Substitutions in an antibody Fv against a Geomonas PBP domain-containing protein

The target was a PBP domain-containing protein from Geomonas: MFHPKRFCITGTKILLLLCLIAWGQSSAHAAGFIVIANKSVIESTLTRAELQGIYLGEKVKWGNRKHIKIAVLEEERTLKEFLQVMLGKTPSQFDQHWVRMVTTGKASLPPAFPDSQQMIDFVAKTPNAIGFVAGGQTGDSVKTIAIK

The starting Fv, with its heavy (HC) and light (LC) chains each numbered sequentially, was: VH: DVQLQESGPSLVKPSQTLSLTCSVTGDSEDIEYLSWIRKFPGNRLEYMGFVFTSGFNDYNPSLKSRISITRDTSKNQYYLDLNSVTTEDTATYYCANTELGYWGQGTLVTVSA VL: DIVLTQSPATLSVTPGNSVSLSCRASQSVSLFLHWYQQKSHESPRLLIKYVSARASGIPSRFSGSGSGTDFTLSINSVETEDFGMYFCQQNRRIPYTFGGGTKLEIK

All the structures and binding effects that follow were computed predictions, not experimental findings.

The first step brought HC F52L, HC S54H and LC Y50W. HC F52 had rested on target P111 and F122, HC S54 had hydrogen-bonded to target T126, and LC Y50 had covered target V99, V102, T103 and L109. In silico, affinity declined sharply, so the starting Fv remained the working design. The variant could not be placed reliably, leaving no contacts to explain the loss.

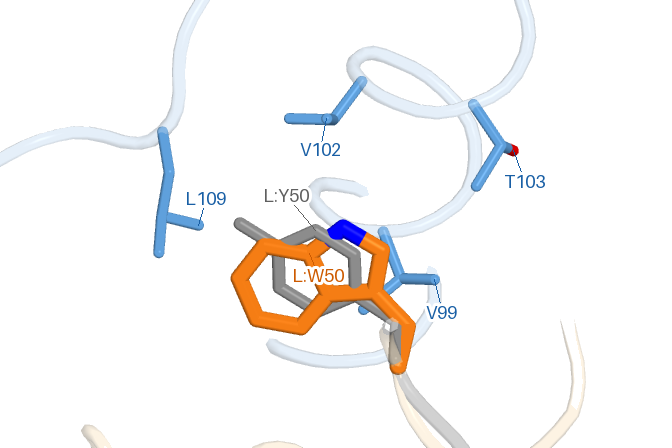
LC Y50W beside target V99, V102, T103 and L109, with the old side chain gray, the new one orange and the target's residues blue. Each close-up shows one of several predicted models, with close polar atoms joined by dashes; some don't hold up in repeat predictions, and the text doesn't count them.

Next came HC S54E, LC F32Y and LC Y50M, changing the same serine and tyrosine plus a phenylalanine that lay against target D95 and L109. The binder was predicted to hold the target far less firmly. No dependable pose emerged, though glutamate may have been too long to reproduce serine's hydrogen bond.

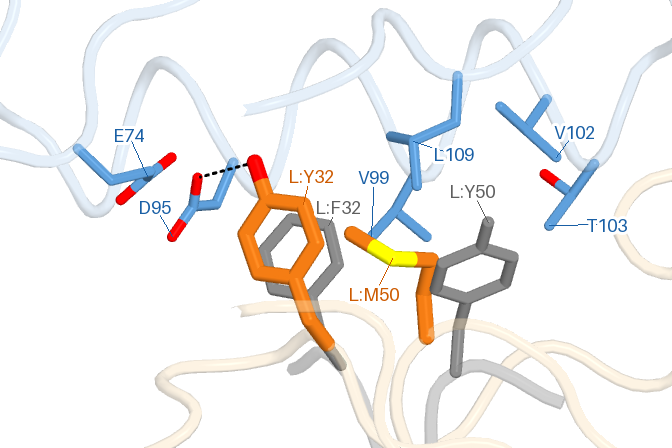
LC Y50M and LC F32Y with target E74, D95, V99, V102, T103 and L109.

Step three combined HC S54R, beside target T126, with LC R92Y and LC R93H. LC R92 had formed salt bridges with target E74 and D95, while LC R93 only grazed target E74 and P114. Here, modelled binding got much worse. The geometry was uncertain, but removing a positive charge from between two acids was a plausible cost.

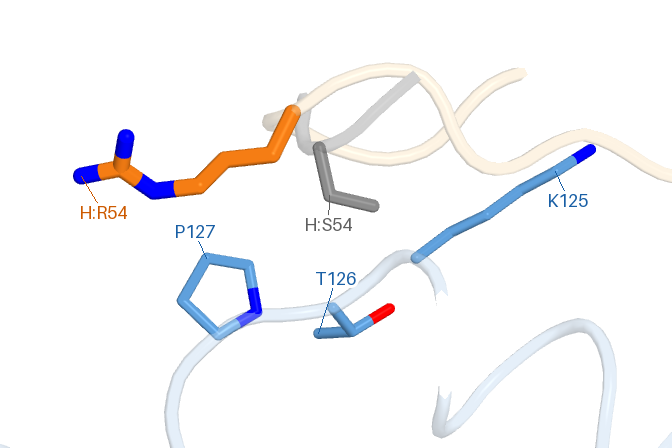
HC S54R, laid onto the earlier design's pose, near target K125, T126 and P127.

Step four made HC F52V, LC R93Y and LC I94L. These replaced the ring on target P111 and F122, the peripheral arginine, and an isoleucine that brushed target A112 and Q118. Computed affinity moved downward. LC Y93 leaned on target E74 and LC L94 stayed marginal, while HC V52 kept target F122 but lost P111. Valine was probably too short to span both.

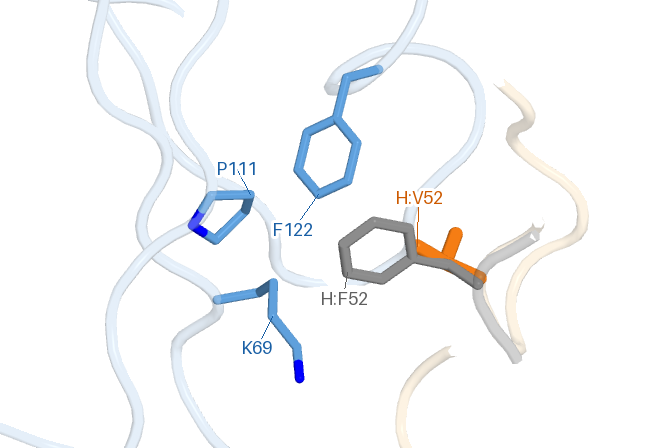
HC F52V with target K69, P111 and F122.

In step five, HC S54D, LC Y50W and LC R93P replaced the serine bonded to target T126, the tyrosine over target V99 and its neighbors, and the arginine skirting target E74. The predicted hold loosened greatly, and no trustworthy pose was found. Tryptophan's bulk or proline's constraint on the loop could have contributed.

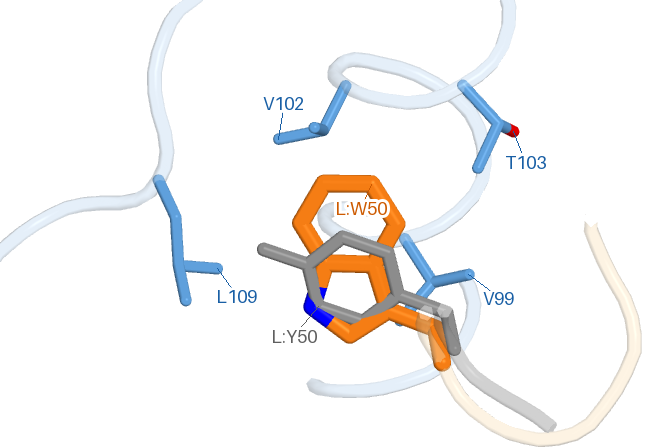
LC Y50W, laid onto the earlier design's pose, against target V99, V102, T103 and L109.

Step six introduced HC E32I with LC Y50R, N91S and R93N. Besides revisiting that tyrosine and arginine, it replaced a glutamate salt-bridged to target K69 and an asparagine just reaching target L109. In silico, affinity fell far below that of the working design. With no reliable structure, the suspects were the missing ion pair and a charge placed on a largely nonpolar patch.

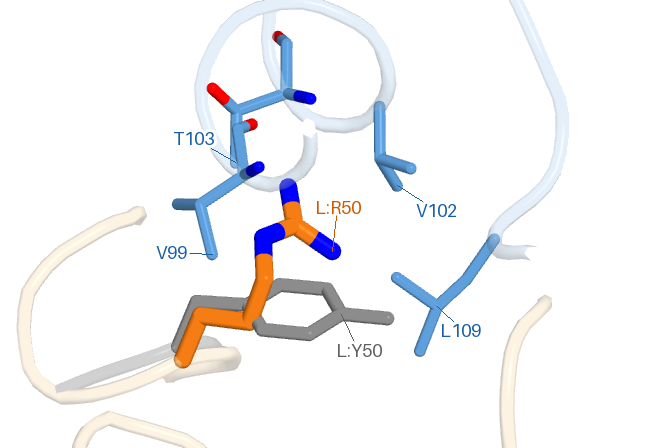
LC Y50R, laid onto the earlier design's pose, facing target V99, V102, T103 and L109.

Step seven joined HC F52L to LC Y50E, R93L and I94V. The two old rings had sat on the target's F122 and V99 patches respectively, and the other two residues at the fringe. The modelled binder held on much less firmly. Its placement was unresolved, but burying glutamate among valines and leucine would likely have been costly.

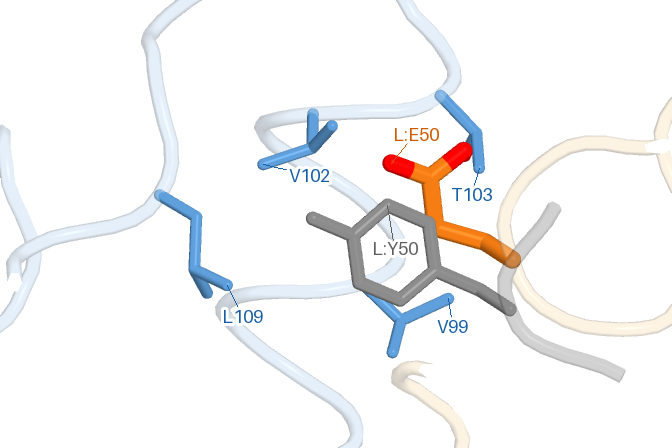
LC Y50E with target V99, V102, T103 and L109.

Step eight tried HC E32L, HC F52W, LC S30R and LC Y50N, altering the partner of target K69, both of those rings, and a serine hydrogen-bonded to target D95. Predicted binding got far worse, and the starting Fv still stood. No clear pose was available to separate these changes.

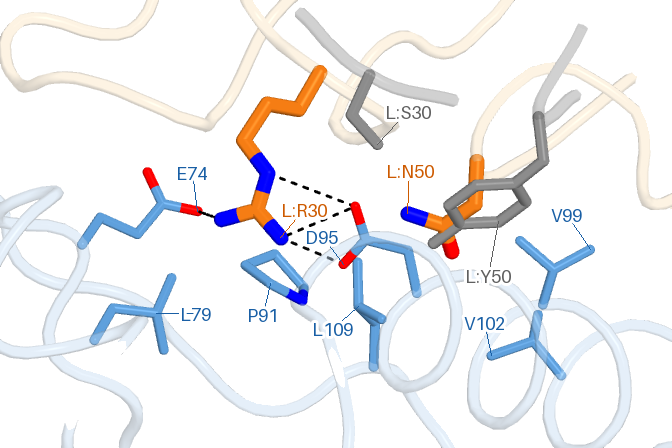
LC Y50N and LC S30R amid target residues including D95, V99, V102 and L109.

Step nine made HC F52Y, LC R92K and LC R93K, at the ring on target P111 and F122, the arginine bridging target E74 and D95, and its loosely engaged neighbor. Computed affinity moved upward, and this became the working design. HC Y52 lay on target F122, LC K92 kept both salt bridges, and LC K93 made no lasting contact, while HC S54 eased off target T126. Ring and charges were preserved, but the contacts did not explain the gain.

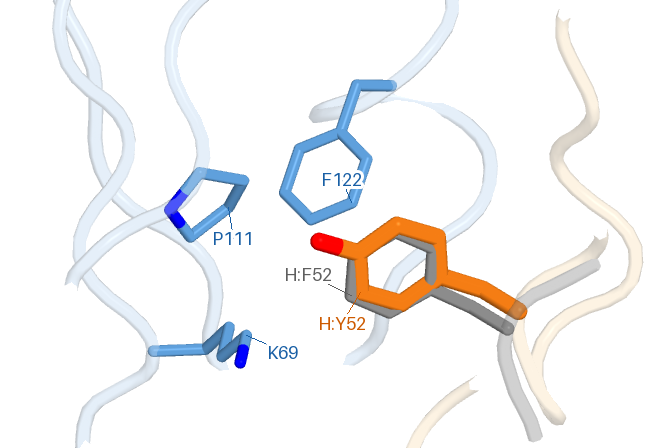
HC F52Y with target K69, P111 and F122.

On that background, step ten added HC S54Y with LC F32L, Y50M and K92R. The serine had been skimming target K125 and T126, both LC rings had touched target L109, and the lysine had paired with the two acids. The predicted hold loosened markedly. HC Y54 reached target P127, and LC M50 kept tyrosine's partners, but LC L32 lost target D95 and LC R92 bridged to D95 alone. Thinner contact with the acids may have mattered.

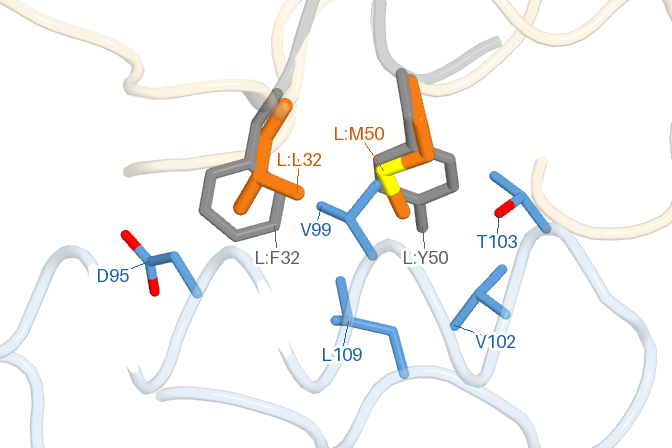
LC Y50M and LC F32L with target D95, V99, V102, T103 and L109.

Step eleven brought HC S54P, N57T and D58A, plus LC I94W. HC N57 had lacked a steady partner, and the others made only glancing contact: HC S54 with target K125 and T126, HC D58 with target Q118, and LC I94 with target A112. In silico, affinity improved, and all four substitutions were carried forward. Only HC P54 made steady contact, against target T126, while HC F56 lost target D121. Proline may have stiffened the loop helpfully, though no variant isolated it.

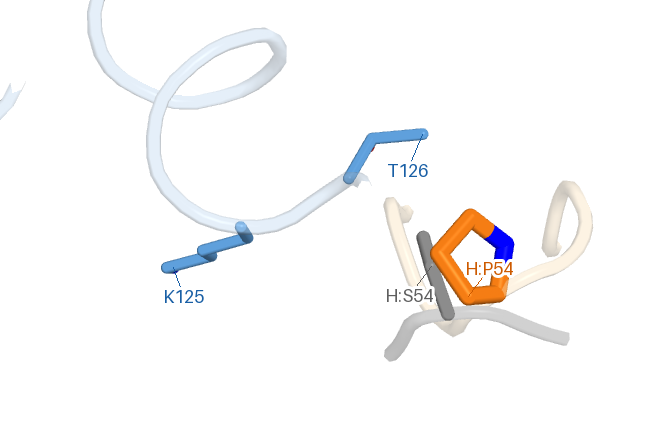
HC S54P beside target K125 and T126.

Step twelve tested HC Y52D, HC F56T and LC L31N. By then HC Y52 hydrogen-bonded to target K69 and rested on P111 and F122, HC F56 met target F113 and F122, and LC L31 lay along target Q96 and V99. The binder was predicted to grip far less firmly. No pose was convincing, and trading three hydrophobic contacts for small polar groups perhaps removed too much packing.

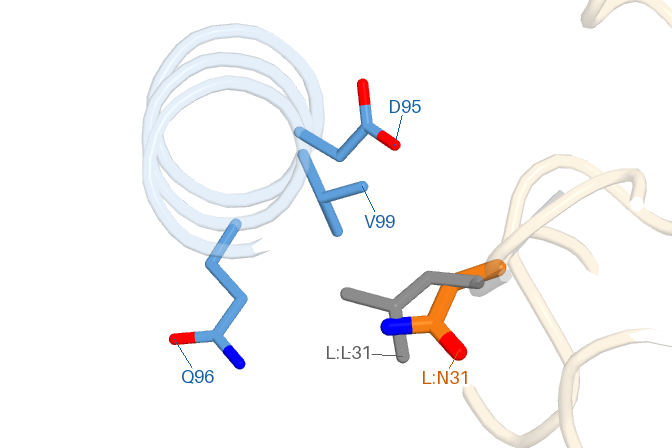
LC L31N with target D95, Q96 and V99.

Step thirteen made LC L31S, Y50F and N91I, where the old residues had touched target Q96 and V99, the target's V99 patch, and, faintly, target L109. Modelled binding got worse. LC F50 and I91 kept their predecessors' contacts, but LC S31 scarcely reached target V99. That lost packing was a likely cause, even though HC F56 regained target D121 and HC E99 gained a hydrogen bond to the target's L109 backbone.

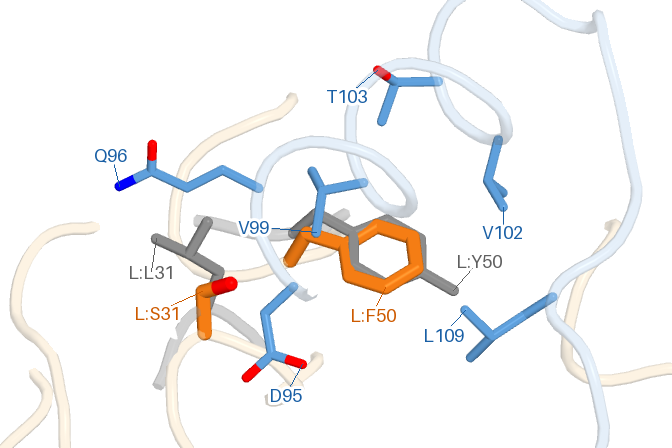
LC Y50F and LC L31S with target D95, Q96, V99, V102, T103 and L109.

Step fourteen combined HC D30K, L34I and F56T. Only the phenylalanine had steadily touched the target, at F113 and F122. Computed affinity rose, giving a new working design. HC T56 kept both partners, added target Q118 and D121, and hydrogen-bonded to D121 and the F122 backbone. HC F50 and Y52 settled onto target F113, and HC P54 shifted from target T126 to F122. The smaller threonine seemingly let the loop sit closer, although HC K30 and I34, still out of contact, might have helped indirectly. HC F56T had also appeared in step twelve, so its companions evidently mattered.

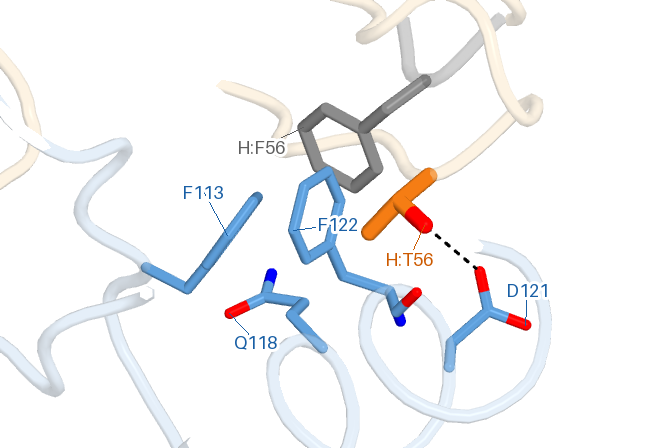
HC F56T among target F113, Q118, D121 and F122.

Step fifteen introduced HC T56R, LC F32Y and LC Y96H, replacing that threonine, the ring on target D95 and L109, and a tyrosine hydrogen-bonded to target E74. The predicted hold loosened greatly. HC R56 kept only target F113, its neighbors lost their new packing, and LC H96 let go of target E74. LC Y32 gained a hydrogen bond to target D95, apparently too little to compensate. Arginine probably could not fit where threonine had nestled.

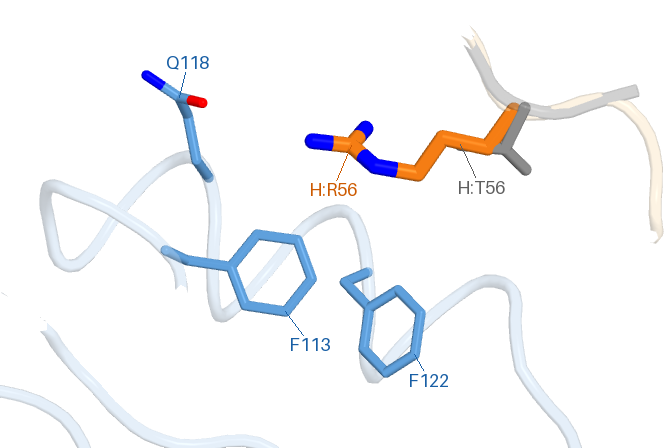
HC T56R, with the old binder laid onto the new pose, near target F113, Q118 and F122.

The best design therefore came from step fourteen, retained the substitutions of steps nine and eleven, and was predicted to bind far better than the start: VH: DVQLQESGPSLVKPSQTLSLTCSVTGDSEKIEYISWIRKFPGNRLEYMGFVYTPGTTAYNPSLKSRISITRDTSKNQYYLDLNSVTTEDTATYYCANTELGYWGQGTLVTVSA VL: DIVLTQSPATLSVTPGNSVSLSCRASQSVSLFLHWYQQKSHESPRLLIKYVSARASGIPSRFSGSGSGTDFTLSINSVETEDFGMYFCQQNKKWPYTFGGGTKLEIK

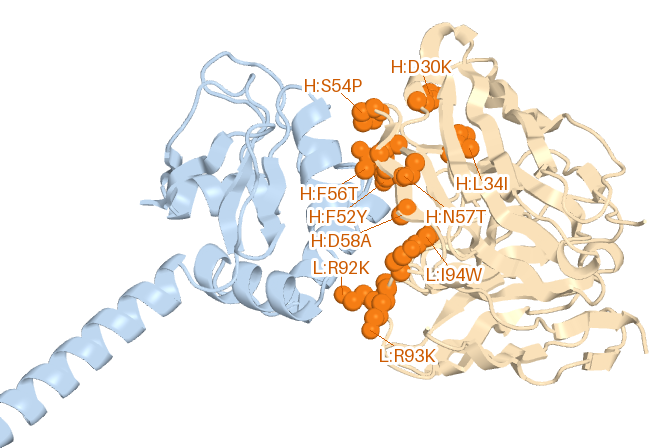
The whole final complex, with the target pale blue, the binder pale orange and side chains that differ from the start as orange spheres.

So what did this target want? Around target P111, F113 and F122, the predictions favored an aromatic residue at HC 52, with tyrosine in the best design, alongside proline at HC 54 and a small, hydrogen-bonding threonine at HC 56. Along the target's helix from D95 to T103 and nearby L109, they favored keeping the polar LC S30 and the packing of LC L31, F32 and Y50. The target's charges were met by HC E32 opposite K69, a positive LC 92 opposite D95, and the hydroxyl of LC Y96 opposite E74.

The predictions went against designs with bulky or charged residues at HC 54, arginine at HC 56, smaller residues at HC 52 or LC 31, or any tested replacement for LC Y50. Because substitutions always came in groups, each of those preferences remained an inference.